Designing a helical minibinder against an archaeal ABM domain

This site posed the problem of covering a greasy patch while satisfying the polar groups around it. On the target, an ABM domain-containing protein from Candidatus Heimdallarchaeota archaeon LC_3, leucine, methionine, isoleucine and phenylalanine side chains lay between helices and a strand, bordered by lysines and a loop rich in hydrogen-bonding groups. Every structure and outcome here was computed, with effects on binding inferred from modelled complexes and never measured.

Target sequence: MVHITISYSVEDYDKWNSTFNFHSETRKKAGCLSATVYVNPDDRNSLNILFEWDSKENFNKFLSNPELKEGMAKSGLTSQPTIKFWDLHKE

Starting binder, 82 residues: MLIEEAYKELKKEDFTKGDLYYAMLLFSVYAYEKGKLSPKLEKKADKKFQKIAKAINEGKSIEEARKLLKEVIEKIEKEINN

In silico complex, binder last:
Amino acid sequence: MVHITISYSVEDYDKWNSTFNFHSETRKKAGCLSATVYVNPDDRNSLNILFEWDSKENFNKFLSNPELKEGMAKSGLTSQPTIKFWDLHKE
Amino acid sequence: MLIEEAYKELKKEDFTKGDLYYAMLLFSVYAYEKGKLSPKLEKKADKKFQKIAKAINEGKSIEEARKLLKEVIEKIEKEINN
């Protein structure tokens, strides 16, 4: 299991959200276990999305899926996507 | 692989803003997977990508952005592979 955050800005949150939810089943079939969307409290068009993927291999494979590219083209990004990989902290 | 896909996007005949951000994502994952990206180099890459995105938002042509992105990716890739 891998934990990933991707952050970026968009033109219109509601348009982005519709596109993001439209591709939800494709992500799930590819190995995405969950997607949690956070917004900047001062600008809801500034997003941080926490993903859990079943494996790094499946995540990397999904990067080549034409549906991801199509979704990004329709999402109205206004900044570069910033990706970070995380481990779950256990106490 | 991811770096090859990023260069493929940069060579597209009908290059779009979507292709630009997709190429940035592919390169970012590639750079992470090399495991040698220093915090300083990572910040440098992010800052340069941010400037390209800002320029597009301010009306710079997509062809200028493509050229700049290609130059940034090539430079950082060389630093990673040294």
């Amino acid at each position: 299991m891998v934990h990933i955050t991707i952050s970026y800005s968009v033109e219109d949150y509601d348009k982005w959200n519709s596109t993001f939810n439209f591709h939800s089943e494709t992500r799930k079939k590819a190995g995405c276990l969950s997607a949690t969307v956070y917004v900047n409290p001062d600008d809801r068009n500034s997003l941080n999305i926490l993903f859990e993927w079943d494996s790094k291999e499946n995540f990397n494979k999904f990067l080549s899926n034409p549906e991801l590219k199509e979704g990004m083209a329709k999402s109205g990004l206004t900044s570069q996507p910033t990706i970070k990989f995380w481990d779950l902290h256990k106490e | 692989m991811l770096i090859e896909e990023a260069y493929k996007e940069l060579k597209k005949e009908d290059f779009t803003k979507g292709d630009l951000y997709y190429a940035m994502l592919l390169f970012s994952v590639y750079a992470y997977e090399k495991g040698k990206l220093s915090p300083k180099l990572e910040k440098k890459a992010d800052k340069k990508f941010q400037k390209i995105a800002k320029a597009i938002n301010e009306g710079k042509s997509i062809e200028e952005a493509r050229k700049l992105l290609k130059e940034v990716i090539e430079k950082i890739e060389k630093e990673i592979n040294n």

The binder's second helix supplied the centre of the interface, with Y21, Y22, L25, V29 and Y32 spread over the target's L63, M72, L77, I83 and F85. Its first helix met target L63, S64 and K69, and its third followed the target's loop around Q80. Each candidate was made from the incumbent, the best design so far, and compared with it. Mutations always refer to the binder.

Swapping in E5G/Y21D/Y32F/E33R gave a much weaker predicted binder. Y21 had lain along target L77, S79, Q80 and P81, whereas the short, charged aspartate reached only L77. G5 gave up the hydrogen bond to target S64. F32 moved to target T82 and I83, and R33 still bonded to target N60, so losing the ring at 21 seemed a likely contributor.

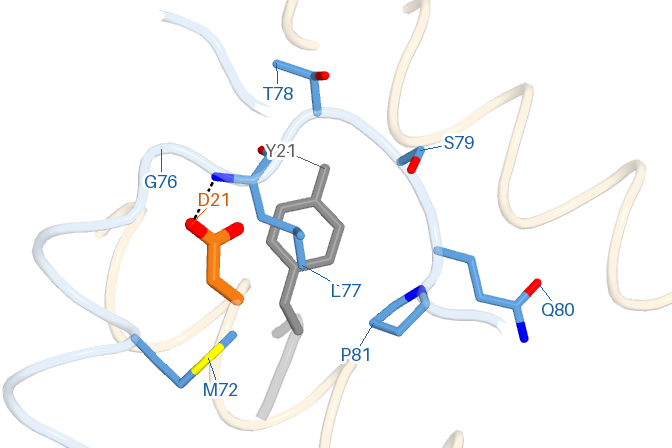
Y21D beside target L77, S79, Q80 and P81, with the old side chain gray, the new one orange and target residues blue. Throughout, dashed lines are the polar contacts of just the one model drawn; the text counts only contacts that most of the models share.

E5D/V29A/E33K/Q50H was predicted to make binding far worse. D5 preserved the bond to target S64, but A29 scarcely reached target L63 and I83, which valine had covered. K33 lost the bond to target N60, and H50 only grazed target Q80. The interface had apparently thinned in several places.

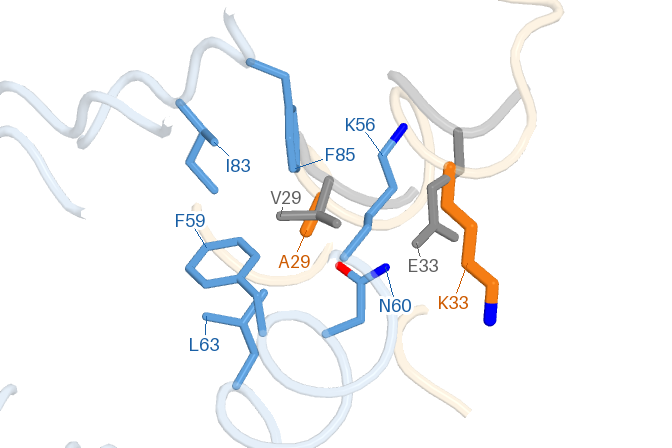
V29A and E33K near target K56, N60, L63 and I83.

I read L2F/M24Q/E33Y/A53L as a large predicted loss. The original residues had touched target L63, Q80, N60 and S79, respectively. The variant could not be placed reliably, so there were no new contacts to explain the result.

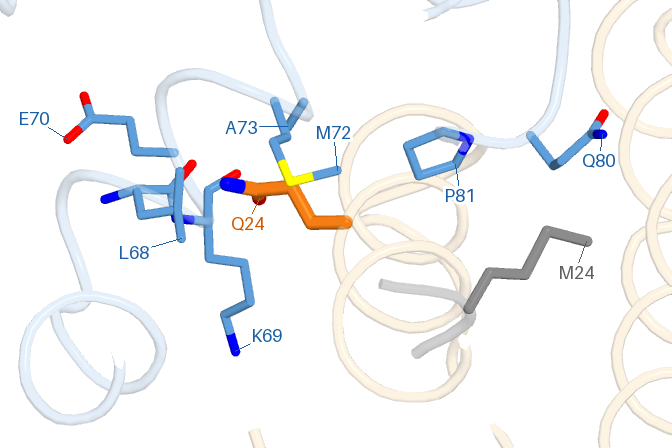
M24Q near target Q80 and P81, with the variant overlaid on the earlier design's pose.

The Y22W/L25Y/Y32Q variant showed far poorer predicted binding, again without a trustworthy docking. Y22 had bonded to the backbone of target L63, and L25 had nestled among target L63, M72 and I83. Enlarging both may have crowded the centre, while glutamine offered target F85 a more polar partner.

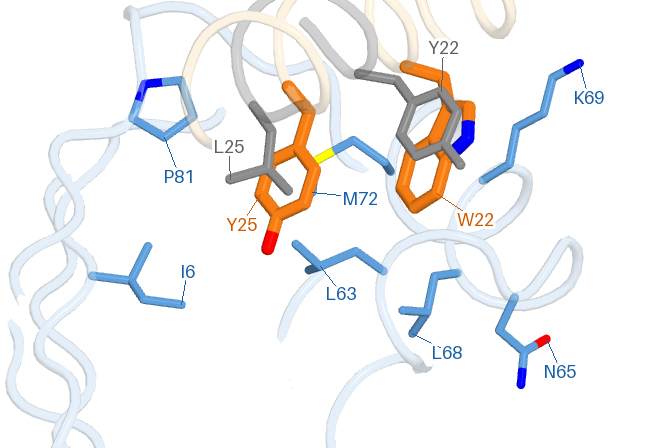
Y22W and L25Y near target L63, K69 and M72.

Introducing K17R/S28Y/D46N left a weaker binder in the model. R17 kept the salt bridge to target E11, and Y28 leaned on target I83, which serine had only brushed. Neutral N46, however, lost the aspartate's hydrogen bonds to target Q80 and T82, suggesting that a carboxylate suited that spot better.

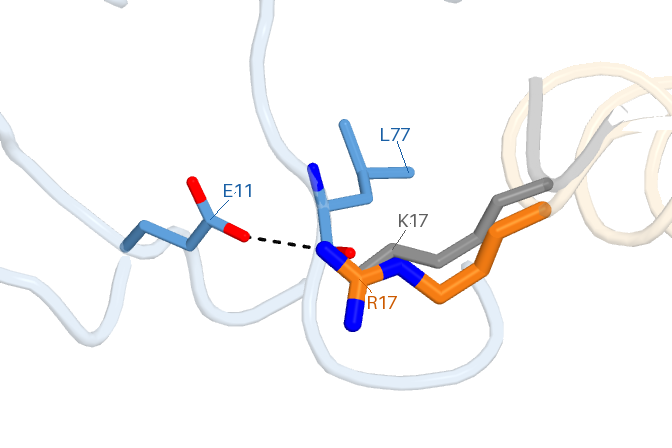
K17R with target E11 and L77.

D19E/Y21E/A53E/N57L made the computed binding much worse, and no dependable pose emerged. The mutations removed the ring lying along the target's loop and N57's bond to the backbone of target T78. They also put acids near that loop, where desolvating them could have been costly.

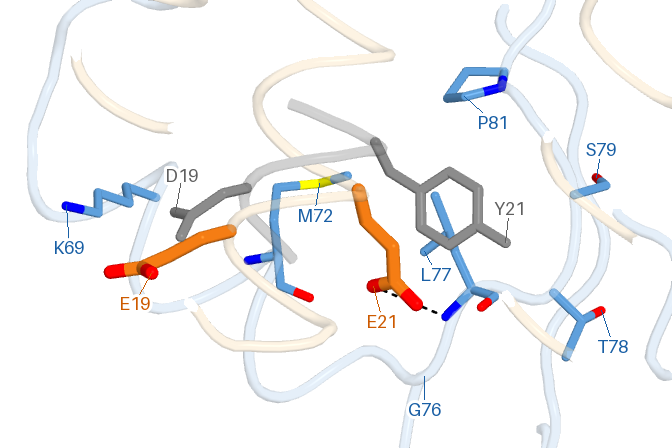
Y21E and D19E near target K69, M72, L77 and P81.

To my eye, Y21F/A45K/D46E was a predicted gain. F21 kept the tyrosine's contacts and added target T78, so the hydroxyl appeared dispensable. E46 retained the bonds to target Q80 and T82, and its longer chain also rested against T82. Position 45 made no lasting contact before or after. The credit could not be divided, and all three mutations passed into the new incumbent.

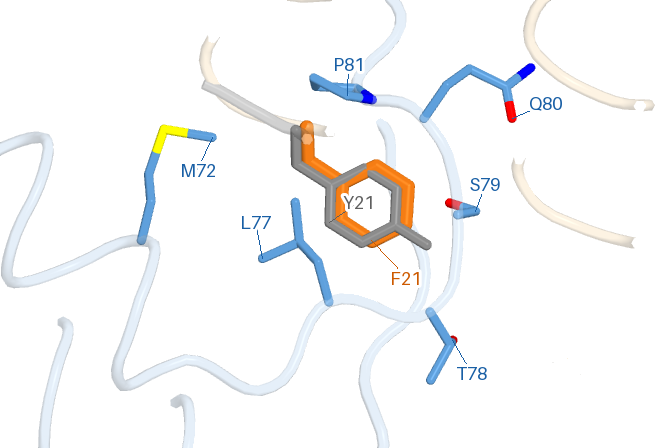
Y21F against target L77, T78, S79, Q80 and P81.

The F21Y/L26I/S28F/Q50N variant displayed much poorer modelled binding. Y21 and I26 touched the same target residues as their predecessors, and N50 gained a bond to target Q80. F28 settled on target I83 while binder V29 lost both I83 and F59 of the target, hinting that the added ring displaced useful packing.

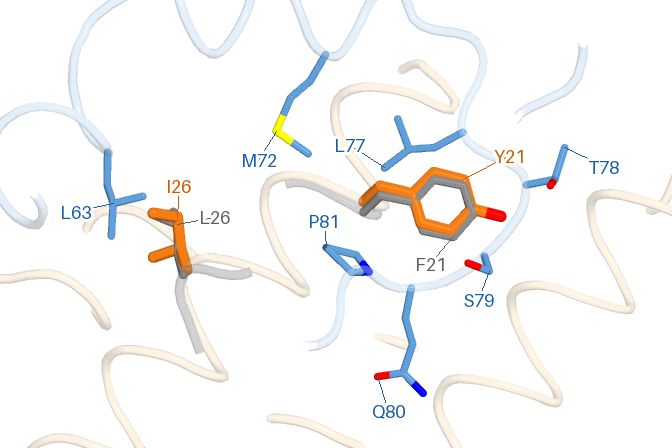
F21Y and L26I near target L63, L77, Q80 and P81.

With Y22M/L25W/Y32V/E33S swapped in, the binder was expected to be far weaker. The pose shifted, and W25 reached target I6 and Y8 but left L63 and I83. M22 could not make the tyrosine's backbone bond, and S33 hardly met target N60. V32's added contact with target I83 evidently did not compensate.

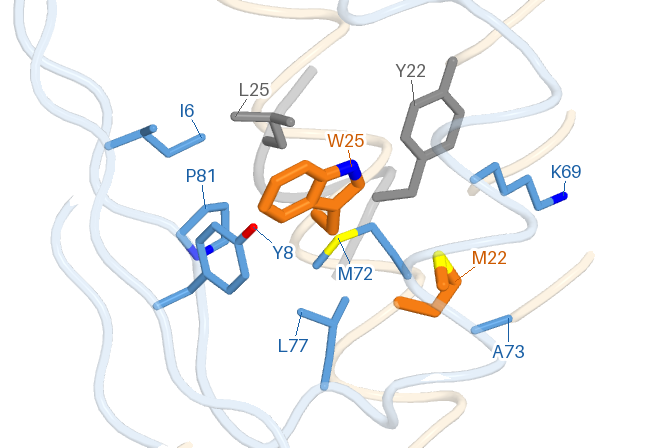
L25W and Y22M near target I6, Y8, M72 and L77.

E9F/F21L/L26Q worsened predicted binding greatly. F9 still lay against target K69 but could not form a salt bridge. L21 held only target L77 and P81, abandoning the middle of the loop. Q26 traded hydrophobic contact with target L63 for a bond to its backbone, probably a poor exchange on so greasy a surface.

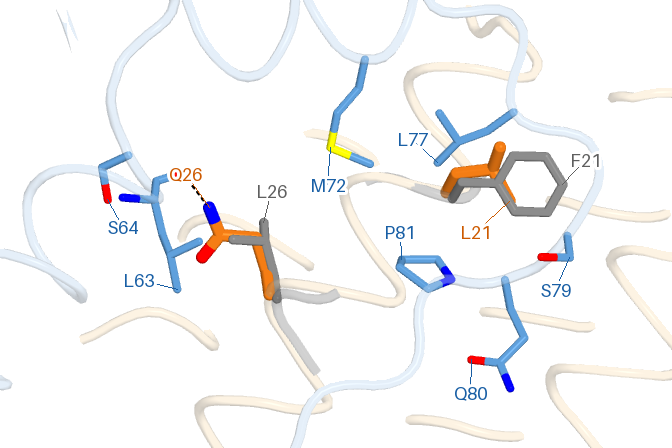
F21L and L26Q near target L63, L77 and P81.

I counted E5H/V29M/N57S as a predicted loss. H5 touched target S64 without bonding to it, and S57 was apparently too short to reach target T78. M29 spread to target K56, N60 and F85 but left I83, so a wider footprint was no guarantee of a better fit.

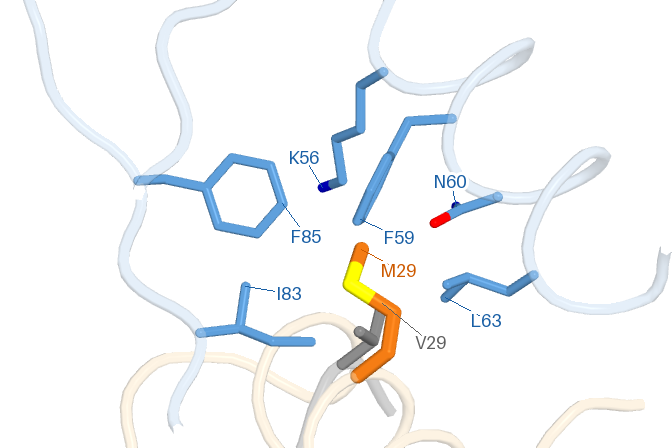
V29M among target K56, F59, N60, L63, I83 and F85.

The L2R/E9A/A53K variant had far poorer computed binding. These positions had met target L63, K69 and S79, respectively, and none of the replacements held a steady contact. Binder E46 also lost its bond to target Q80, perhaps because the long lysine at 53 disturbed the approach to the loop.

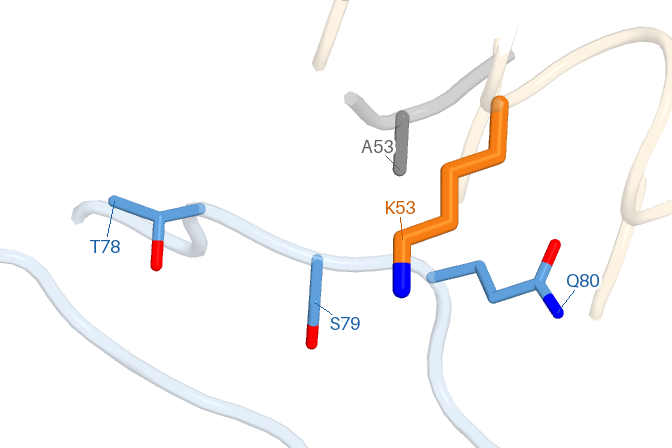
A53K near target T78, S79 and Q80.

Substituting S28M/Y32M/E33N/A53S produced a weaker predicted binder. Both methionines broadened their contacts along the target's strand or loop, N33 kept the bond to target N60, and S53 bonded to the backbone of target Q80. Yet binder E46 let go of target T82, and F21 of target P81, so the new contacts may have come at the expense of established ones.

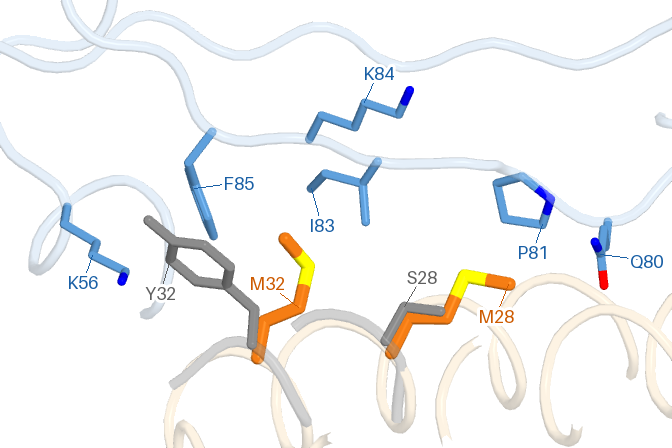
S28M and Y32M beside target Q80, P81, I83, K84 and F85.

L2R/G18L/E33D/N57Q made little difference to predicted binding. L18 covered target K69, M72 and A73, D33 added a salt bridge to target K56, and Q57 kept the backbone bond to target T78. Against that, R2 lost target L63 and binder L25 lost target M72. Gains and losses plausibly cancelled, and the incumbent stayed.

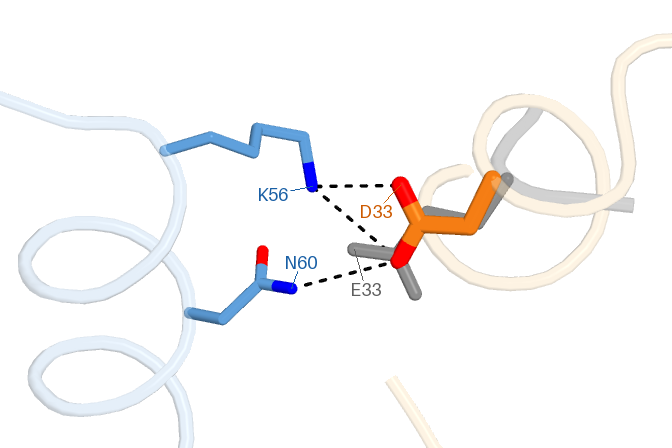
E33D with target K56 and N60.

As I saw it, K17L/F21L/Y22L was a heavy loss in the prediction. L21 touched only target L77, while L22 retained target K69 and M72 but lacked a hydroxyl for the backbone of target L63. Position 17 had been only marginally engaged, which pointed toward the two missing rings.

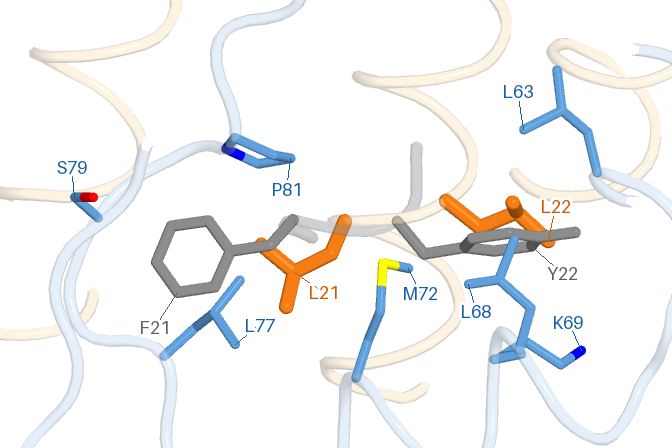
F21L and Y22L near target L63, K69, M72 and L77.

The F21L/Q50T/A53H variant showed poorer predicted binding. T50 bonded to target Q80 and H53 to the backbone of target T78, but L21 reached only target L77 and Q80. Once more, leucine covered less of the loop than phenylalanine, and the new polar contacts seemingly fell short of replacing it.

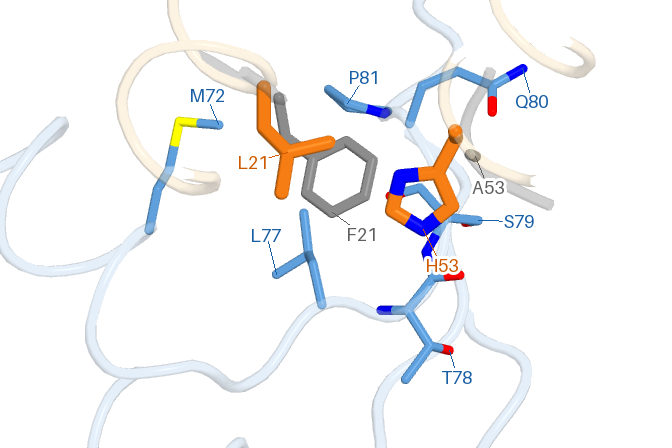
F21L and A53H along target L77, T78, S79 and Q80.

Bringing in E5I/E9L/G18A/Y32L yielded a stronger predicted binder. I5 packed against target S64 in place of a hydrogen bond, and L9 surrendered the salt bridge, only skimming target K69. A18 closed onto target A73, and L32 covered target I83 as well as F85. Better nonpolar fit, perhaps with a steadier helix from replacing glycine, may have outweighed exposed polar interactions. All four mutations entered the new incumbent together.

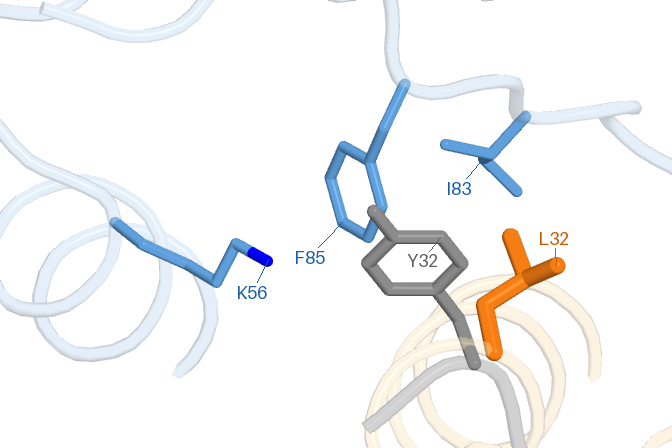
Y32L beside target K56, I83 and F85.

A18E/L32A/A53Q was computed to make binding far worse. E18 still touched target A73, but A32 lost target I83. Q53 bonded to the backbone of target T78 and Q80, while binder L25 came away from target L63 and M72. Added bulk at the edges may have lifted the central helix.

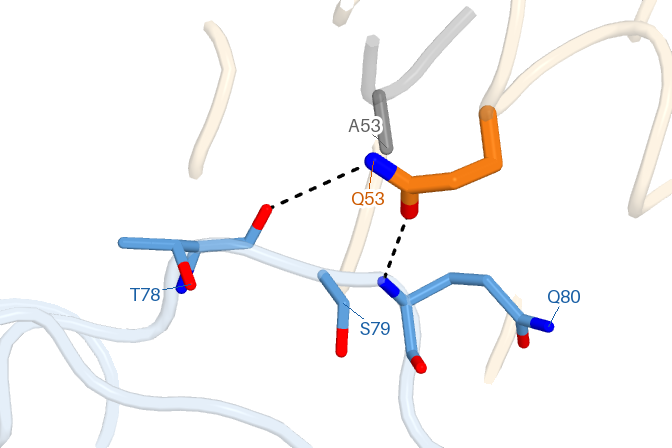
A53Q with target T78, S79 and Q80.

I took K12E/Y22I/M24F/A53S as a loss for predicted binding. E12 removed a like-charge approach to target K69 without forming a salt bridge. F24 added target P81, and S53 bonded to target Q80. I22 kept the tyrosine's packing partners but lost its bond to the backbone of target L63, a plausible cost, and binder L25 slipped off target M72.

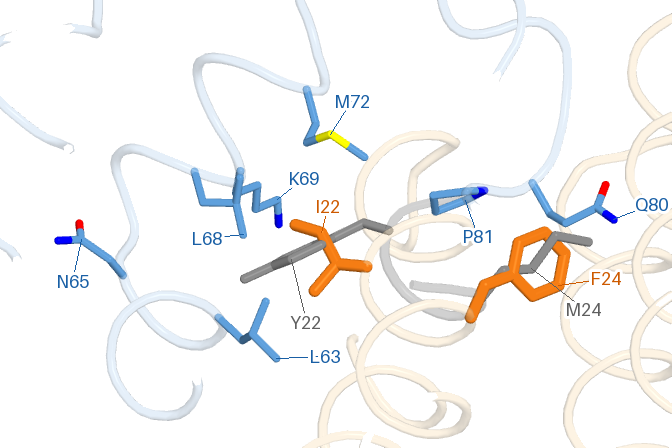
Y22I and M24F near target L63, L68, K69, M72, Q80 and P81.

The best design overall carried E5I/E9L/G18A/Y21F/Y32L/A45K/D46E. Its modelled interface was confident, and its predicted binding was far better than that of the start.

Final binder: MLIEIAYKLLKKEDFTKADLFYAMLLFSVYALEKGKLSPKLEKKKEKKFQKIAKAINEGKSIEEARKLLKEVIEKIEKEINN

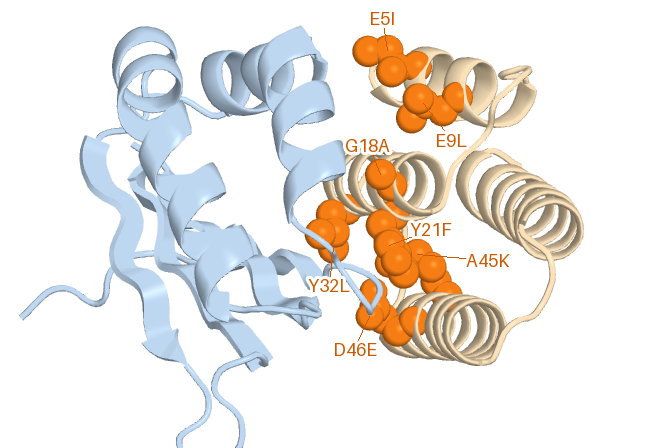
The final complex, with the target pale blue, the binder pale orange and side chains that differ from the start as orange spheres.

Because mutations always came in groups, the lessons for single positions remained inferences. The predictions favored a central helix with phenylalanine at 21 along the target's L77–Q80 loop, and tyrosine at 22 covering target M72 while bonding to the backbone of L63. They favored moderate aliphatic side chains, L25, L26, V29 and L32, over the target patch formed by F59, L63, I83 and F85. Around that core they preferred acids at 33 and 46 for target N60, Q80 and T82, an amide at 57 for the backbone of target T78, and alanine at 18 and 53, while accepting hydrophobic residues at 5 and 9. They disfavored combinations that removed the ring at 21 or the tyrosine at 22, enlarged 25, 28 or 53, or cut 29 or 32 down to alanine, even when new contacts appeared elsewhere.